A tyrosine on a helix sits amid the binding site of our target, a DUF1659 domain-containing protein from Turicibacter. Phenylalanine, lysine and leucine side chains surround it, and neighbouring strands and loops complete the surface.

Target sequence: MQDIYDRKLSIYLTAGQDDEGKDIVKAKSFSNVRLDTTDEELSQFAEKYVALSSGTHTKSVVADYRML

The binder was an antibody Fv, numbered here sequentially along each chain.

Starting design: VH: EVQLVQSGAEVKKPGSSVKVSCKASGGSFSNSLISWVRQAPGQGLEWMGVIRNYDGDTNYAQKFQGRVTITADESTSTAYMELSSLRSEDTAVYYCARHIFYKFEGHSYYWGQGTLVTVSS VL: NFMLTQPHSVSESPGKTVTISCTRSSGSFVGYLVQWYQQRPGSAPTTVIYENDDRPSGVPDRFSGSIDSSSNSASLTISGLKTEDEADYYCQSLHLVTLYSVFGGGTKLTVL

Co-folded model of the target and the binder:
């Protein structure tokens, strides 16, 4: 049976542009997310984090790391 | 460069109030939290409360509820902490700290230099 | 409400690694952000870790932060210990929605 040993939430934001006019994209990642955290709870967390930030939210990604 | 500069030391009598200022420079004032933390002589750090600068929303530690008021003035980039009904156990160094959540320019979390408030009869 | 418990003191030799724990009395760190502060005698605190594992500019990468959900604790790890690392260290949790904070009691790090 495959066991998830880590869950990571990454929140992506854009703010401003580089010298070539491309959007600058940065991410804040949170490791060791409890495995019983629902997608709705993670989305709400990301929304609240973005609300405190100056950048524009582009996406949030959940990655689960499992043993094979 | 982000800096927080606090008002100078104060000596107060029991029963009075003190208002400490914390002027922020660098970065966007509205994109940050300003927290107030105190430290009595020989003791650890004690959280008093916070203000979210863009809308003025506050939260206070239960111990200080009813005695503390935290405000911010965006036009001067200055936060204030007022503590009323002072007692001798309120003698402490009072710090402001600024948390910037979005760090495209390397700004993150900064502390003021501290303000000594001495309450004595 | 909850408390954050830190060991009162820790010690270790130069060049070694130390881990300072910060354990919640109840609930979990879900919805919270953890900061770590260093304070030398007579000085204001400075931030060594914010938002669980980020380092402010100028803080060396031998400082790292982590959250362990199974033990309900946050950790500050300092590798390659130097004598200038001798200080008091505080953890702080910040609730992302209410903005309420709790500080740990502090840990005195001695580098022998």
């Amino acid at each position: 049976m495959q066991d998830i040993y880590d869950r990571k939430l990454s929140i992506y934001l854009t703010a401003g542009q580089d010298d070539e006019g491309k959007d600058i994209v940065k991410a804040k990642s949170f490791s060791n997310v409890r495995l019983d955290t629902t997608d709705e709870e993670l989305s709400q967390f990301a929304e609240k984090y973005v609300a405190l930030s100056s950048g524009t939210h582009t996406k949030s990604v959940v990655a689960d790391y499992r043993m094979l | 460069e982000v800096q927080l500069v606090q008002s100078g030391a104060e000596v107060k009598k029991p029963g009075s109030s003190v208002k400490v200022s914390c002027k922020a420079s660098g970065g966007s004032f509205s994109n940050s939290l300003i927290s107030w933390v105190r430290q009595a002589p020989g003791q650890g750090l004690e959280w008093m409360g916070v203000i979210r600068n863009y809308d003025g929303d506050t939260n206070y530690a239960q111990k200080f509820q009813g005695r503390v008021t935290i405000t911010a003035d965006e036009s001067t980039s200055t936060a204030y902490m007022e503590l009323s009904s002072l007692r001798s156990e309120d003698t402490a160094v009072y710090y402001c700290a600024r948390h910037i959540f979005y760090k495209f320019e390397g700004h993150s979390y900064y502390w003021g230099q501290g303000t000594l408030v001495t309450v004595s009869s | 409400n909850f408390m954050l418990t830190q060991p009162h003191s820790v010690s270790e030799s130069p060049g070694k690694t130390v881990t300072i724990s910060c354990t919640r009395s109840s609930g979990s760190f879900v919805g919270y952000l953890v900061q770590w502060y260093q304070q030398r005698p007579g000085s204001a605190p400075t931030t060594v870790i914010y938002e669980n594992d980020d380092r402010p500019s100028g803080v060396p990468d031998r400082f790292s932060g982590s959250i362990d959900s199974s033990s309900n604790s946050a950790s500050l790890t300092i590798s390659g210990l130097k004598t200038e690392d001798e200080a008091d260290y505080y953890c702080q949790s910040l609730h992302l929605v209410t903005l309420y904070s709790v500080f740990g009691g502090g840990t005195k790090l001695t580098v022998l």

All structures and binding changes were predicted by computation, and none was confirmed by measurement.

At the start, heavy-chain Phe101 and light-chain Glu51 and Leu96 converged on that tyrosine, target Tyr49. Light-chain Asp53 and Asp54 formed salt bridges with target Lys28. Each trial made substitutions in the best design so far, called the parent, and was compared with it.

## Trial 1: Light-chain L96Y

Light-chain L96Y seemed to hurt predicted binding badly. In CDR-L3, Leu96 had nestled against target Phe45, Lys48 and Tyr49. The tyrosine variant could not be placed reliably on the target, so its contacts are unknown, but a larger, polar-tipped ring may not fit there.

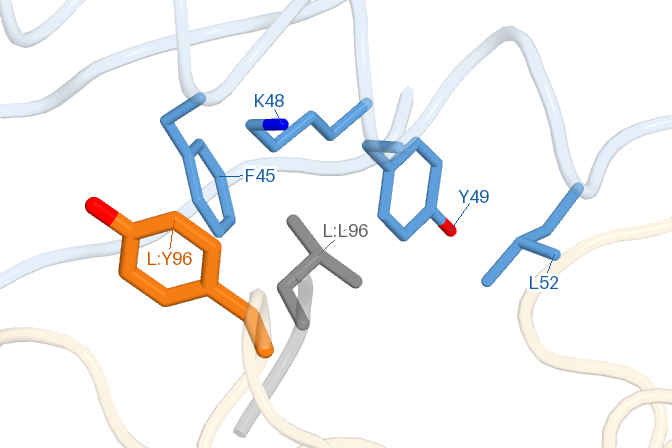
Light-chain L96Y near target Phe45, Lys48 and Tyr49, with the old side chain gray, the new one orange and target residues blue. Dashes in these pictures mark polar contacts in a single prediction; only those that persist from model to model count as bonds in the text.

## Trial 2: Light-chain V97I

With light-chain V97I, predicted binding stayed about level. The longer CDR-L3 side chain kept valine's contact with target Lys48 and also reached Gln44. That extra contact apparently added little, and the parent was retained.

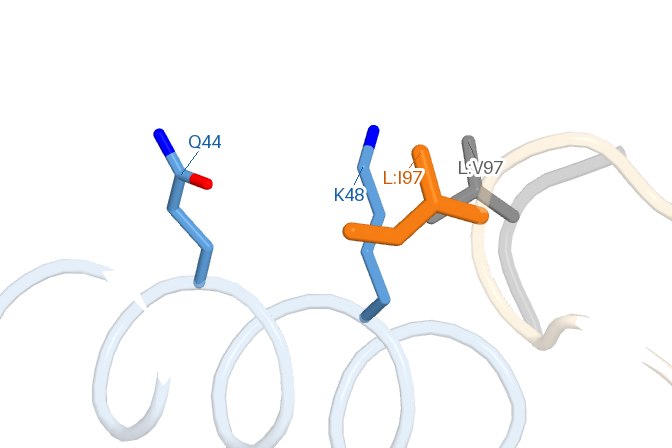
Light-chain V97I beside target Gln44 and Lys48.

## Trial 3: Heavy-chain N31K

Heavy-chain N31K greatly improved modelled target engagement. In CDR-H1, asparagine had rested against target Ser54. Lysine instead lay along target Leu52 and Ser53 and hydrogen-bonded to the backbone of Ala51, while heavy-chain Leu33 and Tyr54 gained contact with target Leu52.

Backbone carbonyls near the end of a helix often lack partners, which may explain why a long, positively charged donor suited this spot. The variant became the parent.

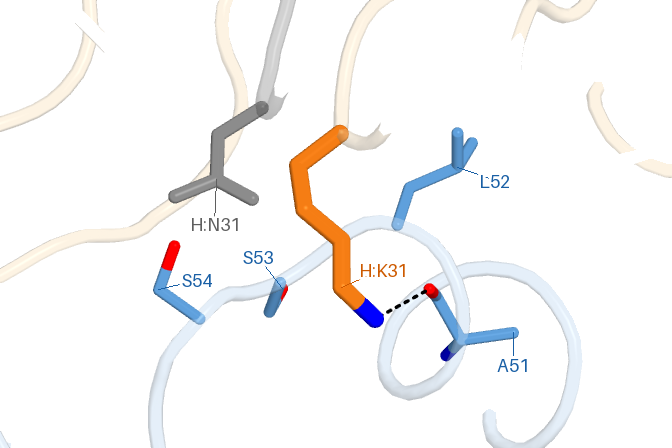
Heavy-chain N31K with target Ala51, Leu52, Ser53 and Ser54.

## Trial 4: Heavy-chain K31N, L33F, Y102F and F104P

Our calculations indicated that heavy-chain K31N, L33F, Y102F and F104P together strongly disfavored complex formation. Asn31 bonded to the backbone of target Ser53, giving up lysine's hold on Ala51 and Leu52. Phe33 still touched target Leu52, Phe102 reached target Lys26 and Tyr49, and Pro104 kept target Ala15 but lost Gly16. Undoing the previous gain probably contributed, though the other substitutions may have too.

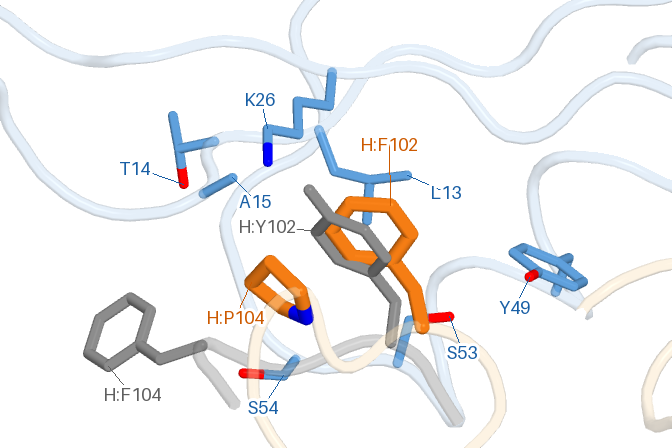
Heavy-chain Y102F and F104P near target Leu13, Ala15, Lys26 and Tyr49.

## Trial 5: Heavy-chain Y102F and F104E

Heavy-chain Y102F and F104E appeared to improve computed binding. In CDR-H3, Phe102 preserved tyrosine's contacts with target Leu13 and Ala15 and its backbone hydrogen bond with Ser54, while trading Ser53 for Lys26 and Tyr49. Glu104 lay against target Ala15 and Gly16, as phenylalanine had.

Losing the hydroxyl may have let the ring settle between strand and helix, but neither substitution was tested alone. Both were carried forward.

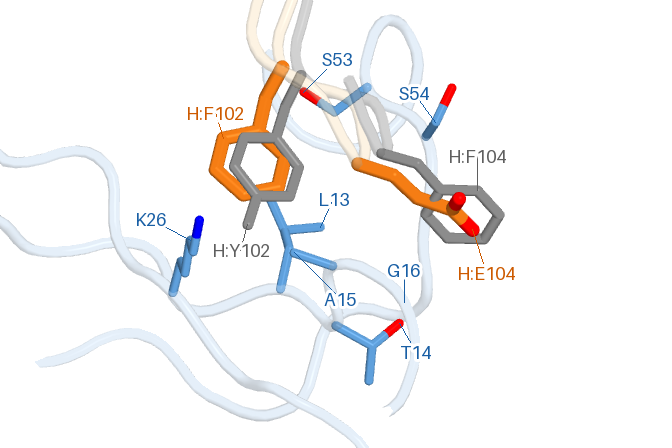
Heavy-chain Y102F and F104E near target Leu13, Ala15, Gly16 and Lys26.

## Trial 6: Heavy-chain Y54L, light-chain S28Q

Heavy-chain Y54L with light-chain S28Q seemed to weaken predicted binding. Gln28 added a hydrogen bond to target Arg34, which serine had only touched. However, Leu54 in CDR-H2 lost tyrosine's contacts with target Ala51 and Leu52, and heavy-chain Lys31 lost its bond to that alanine. The loosening at the helix plausibly outweighed the new bond.

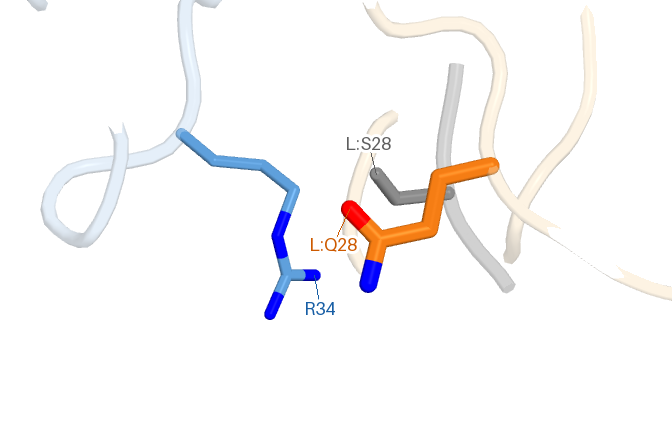
Light-chain S28Q beside target Arg34.

## Trial 7: Light-chain G31T and L33N

With light-chain G31T and L33N, predicted binding fell sharply. In CDR-L1, Leu33 had covered target Phe30 and Phe45, whereas asparagine made no lasting contact. Thr31 reached both rings, where glycine had only grazed Phe45, but this apparently could not replace a hydrophobic leucine. Light-chain Ser28 and Val30 also lost touch with target Arg34.

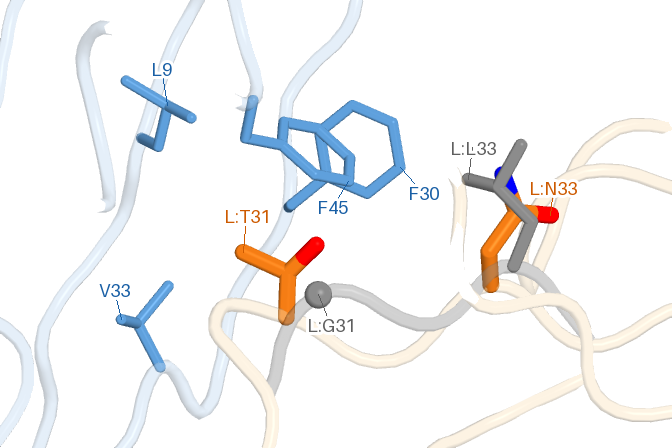
Light-chain G31T and L33N near target Phe30 and Phe45, with the old binder overlaid on the new pose.

## Trial 8: Light-chain S28Y and E51P

Light-chain S28Y and E51P greatly reduced modelled engagement relative to the parent. Tyr28 touched target Arg34, as serine had. In CDR-L2, Glu51 had hydrogen-bonded to target Tyr49 and, through its backbone, to Lys28, while proline merely brushed that lysine. Proline has neither a carboxylate nor a backbone NH, making it the likelier cause.

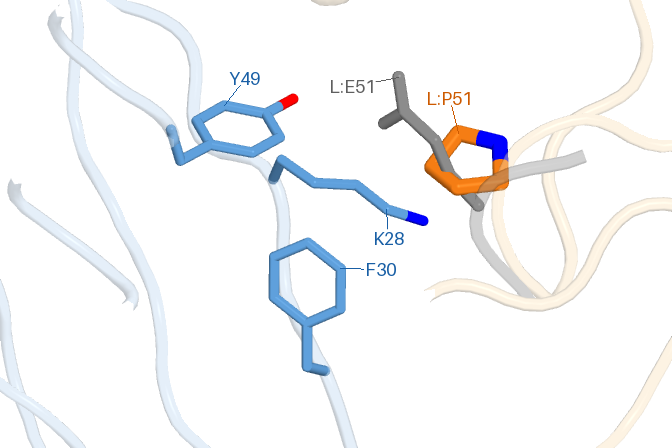
Light-chain E51P with target Lys28, Phe30 and Tyr49.

## Trial 9: Heavy-chain K103N

Our calculations indicated that heavy-chain K103N was roughly neutral toward complex formation. Both side chains only skimmed target Ser54, suggesting that this CDR-H3 position did not require a positive charge. The parent kept its lysine.

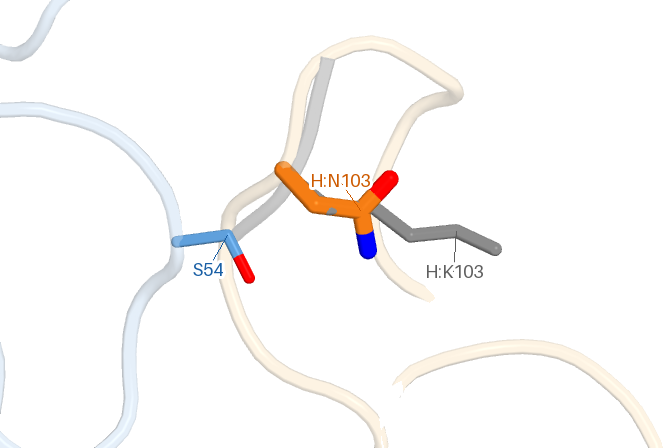
Heavy-chain K103N beside target Ser54.

## Trial 10: Heavy-chain E104I, light-chain G31F

Heavy-chain E104I with light-chain G31F appeared to impair computed binding. Ile104 held on to target Ala15 but lost Gly16. Phe31 reached well beyond glycine, to target Thr37, Glu41, Leu42 and Phe45, yet other light-chain contacts with target Arg34 and Gln44 disappeared. The ring may have displaced its neighbours, although losing the glutamate could also have mattered.

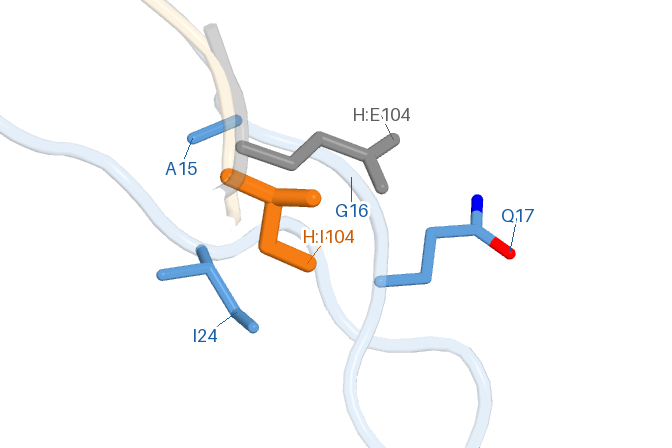
Heavy-chain E104I near target Ala15 and Gly16.

## Trial 11: Heavy-chain F101Y, light-chain L33I, E51L and N52S

Heavy-chain F101Y with light-chain L33I, E51L and N52S seemed to hurt predicted binding severely. In the parent, Phe101 and Glu51 both met target Tyr49, Leu33 covered target Phe30 and Phe45, and Asn52 hardly reached the target. No dependable model of the new complex emerged. Leucine cannot reproduce glutamate's side-chain hydrogen bonding, but the loss could not be assigned to one substitution.

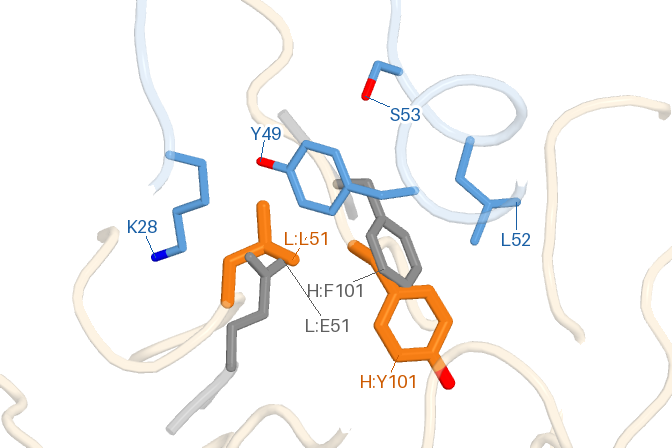
Heavy-chain F101Y and light-chain E51L near target Lys28, Tyr49 and Leu52.

## Trial 12: Heavy-chain Y54S and E104Y, light-chain S28G and E51D

With heavy-chain Y54S and E104Y plus light-chain S28G and E51D, predicted binding dropped steeply. Tyr104 kept the contacts with target Ala15 and Gly16, but the shortened residues all gave something up. Ser54 left target Ala51 and Leu52, as did heavy-chain Lys31, and Gly28 scarcely reached target Arg34. Light-chain Asp51 retained its hydrogen bonds but no longer pressed against target Tyr49. These scattered losses probably added up.

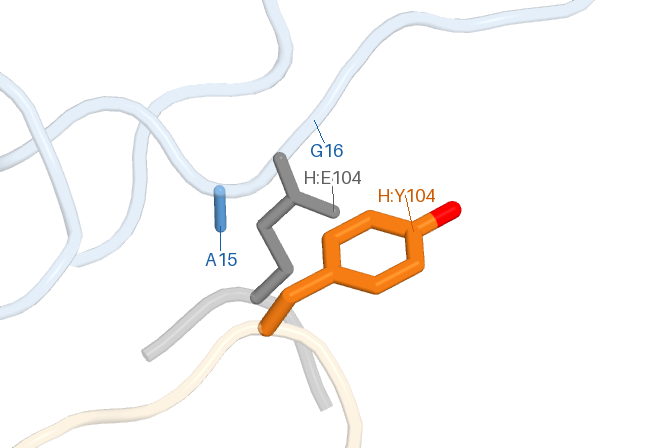
Heavy-chain E104Y beside target Ala15 and Gly16.

## Trial 13: Heavy-chain R52D

Heavy-chain R52D left modelled engagement comparable to the parent's. In CDR-H2, arginine had touched target Leu52 while holding its positive charge near Lys48. Aspartate turned that repulsion into a salt bridge. However, both it and heavy-chain Tyr54 lacked the contact with target Leu52, and light-chain Val97 came off target Lys48, perhaps cancelling the benefit. The parent stayed as it was.

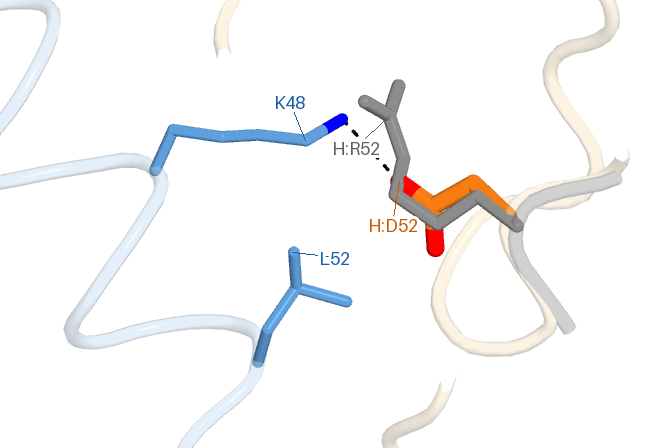
Heavy-chain R52D with target Lys48 and Leu52.

## Trial 14: Heavy-chain K103E

Our calculations indicated that heavy-chain K103E strongly disfavored complex formation. Glutamate, like lysine, only grazed target Ser54, so its direct contacts did not explain the result. Farther away, heavy-chain Lys31 lost target Leu52, and hydrogen bonding to target Asn32 shifted from light-chain Ser69 to Ile67. Since asparagine had been tolerated here, the added negative charge was a likelier problem than the missing positive one.

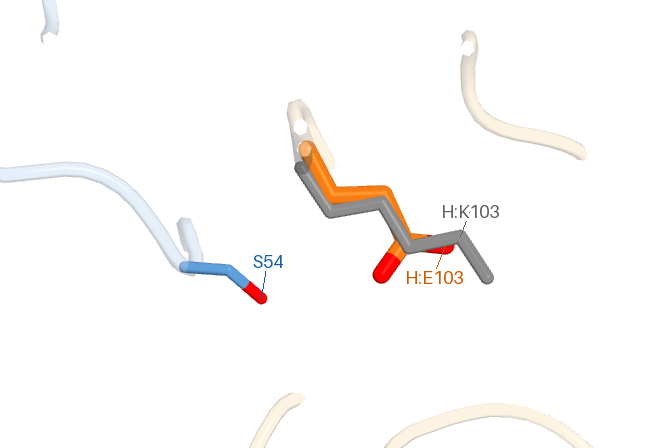
Heavy-chain K103E beside target Ser54.

## Trial 15: Heavy-chain S32D, Y54W, F101L and E104R

Heavy-chain S32D, Y54W, F101L and E104R appeared to impair computed binding greatly. Tyr54 and Phe101 had both leaned on target Leu52, with Ser32 at its fringe, while Glu104 met target Ala15 and Gly16. The variant had no trustworthy bound arrangement. Changing size and charge around one hydrophobic patch may have been too disruptive, but the cause remained unresolved.

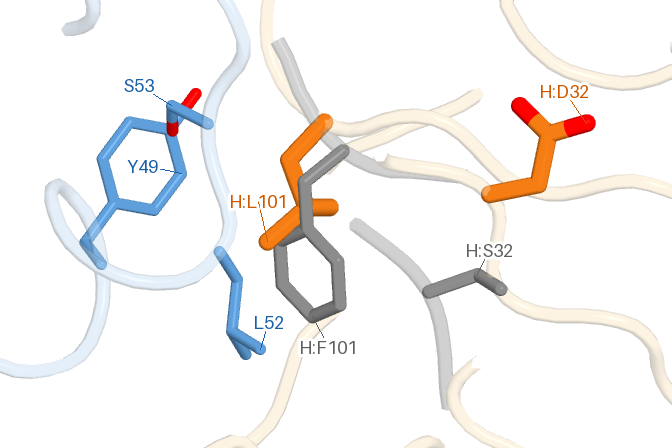
Heavy-chain F101L and S32D near target Tyr49, Leu52 and Ser53.

## Trial 16: Heavy-chain F101V

Heavy-chain F101V seemed to do major harm to predicted binding. Valine still touched target Tyr49 and Leu52, and even added Ser53. But heavy-chain Phe102 lost its backbone hydrogen bond with target Ser54, and heavy-chain Glu104 slipped off target Gly16. The phenyl ring may therefore have positioned CDR-H3 in a way that a small, branched side chain could not.

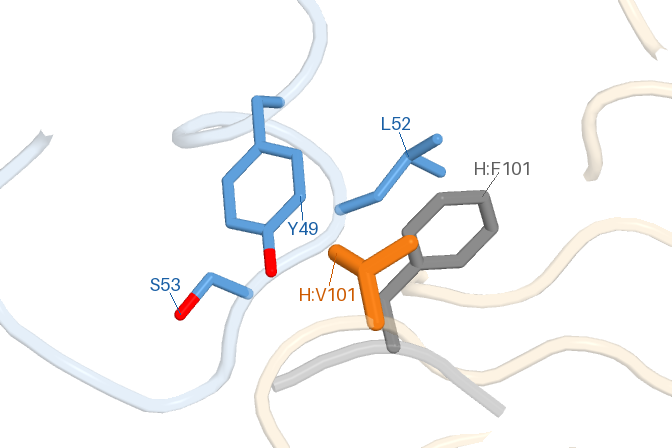
Heavy-chain F101V with target Tyr49, Leu52 and Ser53.

## Trial 17: Heavy-chain R52D and Y54L, light-chain Y32N and V97L

With heavy-chain R52D and Y54L plus light-chain Y32N and V97L, predicted binding went up. Asp52 again replaced repulsion with a salt bridge to target Lys48. This time the nearby packing survived: Leu54 maintained contact with target Ala51 and Leu52, and Leu97 with target Gln44 and Lys48. Neither residue at light-chain position 32 touched the target consistently.

R52D had been neutral alone, and Y54L had belonged to an unfavorable pair, so the benefit may have depended on the combination. All four substitutions entered the parent.

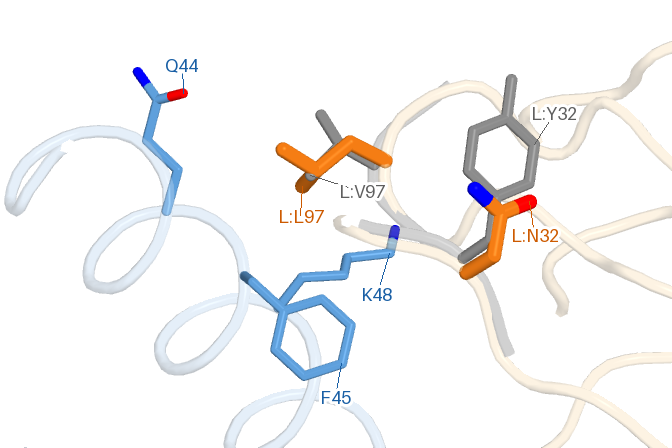
Light-chain V97L and Y32N with target Gln44, Phe45 and Lys48.

## Trial 18: Heavy-chain K31L

Heavy-chain K31L reduced modelled target engagement. Leucine rested on target Ser54, abandoning lysine's contact with Leu52 and its hydrogen bond to Ala51. Heavy-chain Leu33 and Leu54 also lost contacts with that helix. As with asparagine earlier, the result suggested that this position benefited from both reach and a hydrogen-bond donor. Lysine stayed.

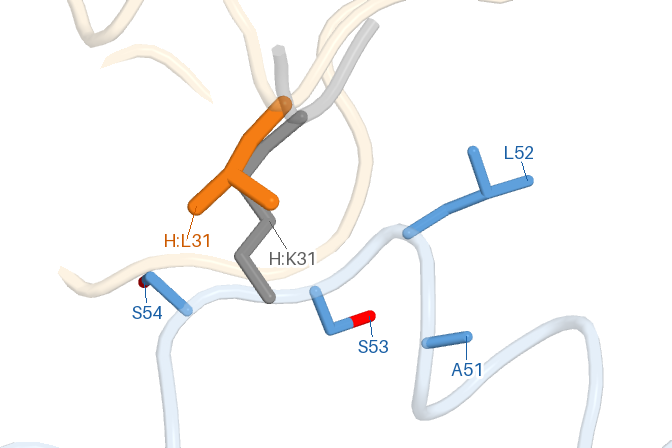
Heavy-chain K31L with target Ala51, Leu52, Ser53 and Ser54.

## What this target wants

The best design came from trial 17 and was predicted to bind far better than the start. It carried heavy-chain N31K, R52D, Y54L, Y102F and F104E, with light-chain Y32N and V97L.

Final design: VH: EVQLVQSGAEVKKPGSSVKVSCKASGGSFSKSLISWVRQAPGQGLEWMGVIDNLDGDTNYAQKFQGRVTITADESTSTAYMELSSLRSEDTAVYYCARHIFFKEEGHSYYWGQGTLVTVSS VL: NFMLTQPHSVSESPGKTVTISCTRSSGSFVGNLVQWYQQRPGSAPTTVIYENDDRPSGVPDRFSGSIDSSSNSASLTISGLKTEDEADYYCQSLHLLTLYSVFGGGTKLTVL

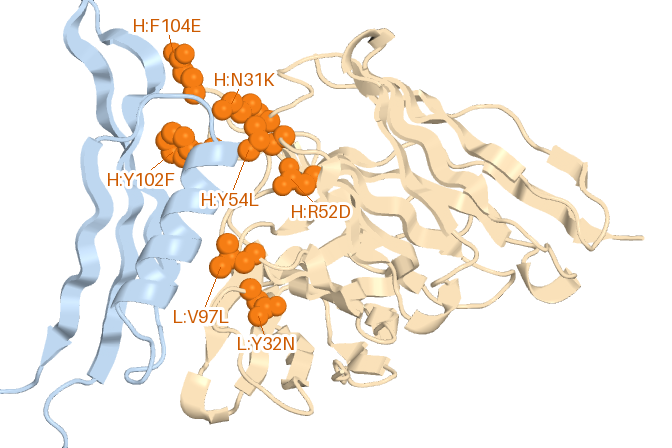
The final complex, with the target pale blue, the binder pale orange and side chains that differ from the start as orange spheres.

The predictions favored a closely fitted hydrophobic centre. Heavy-chain Phe101 covered target Tyr49 and Leu52, and heavy-chain Phe102 spanned helix and strands. Leucines at light-chain positions 33 and 96 flanked target Phe45, with further packing from heavy-chain Leu54 and light-chain Leu97.

Around that centre, they favored well-placed polar groups. Heavy-chain Lys31, reaching the backbone of target Ala51, was the only gain traced to a single substitution. Light-chain Glu51 bonded to target Tyr49, and light-chain framework Ser69 to target Asn32. Aspartates met the target's lysines: heavy-chain Asp52 and Asp55 at Lys48, and light-chain Asp53 and Asp54 at Lys28.

The predictions argued against tyrosine at light-chain 96, valine at heavy-chain 101, glutamate at heavy-chain 103 and leucine or asparagine at heavy-chain 31. Less directly, they discouraged replacing light-chain Leu33 or Glu51. A new hydrogen bond or salt bridge tended to accompany better predicted binding only when the packing around it survived.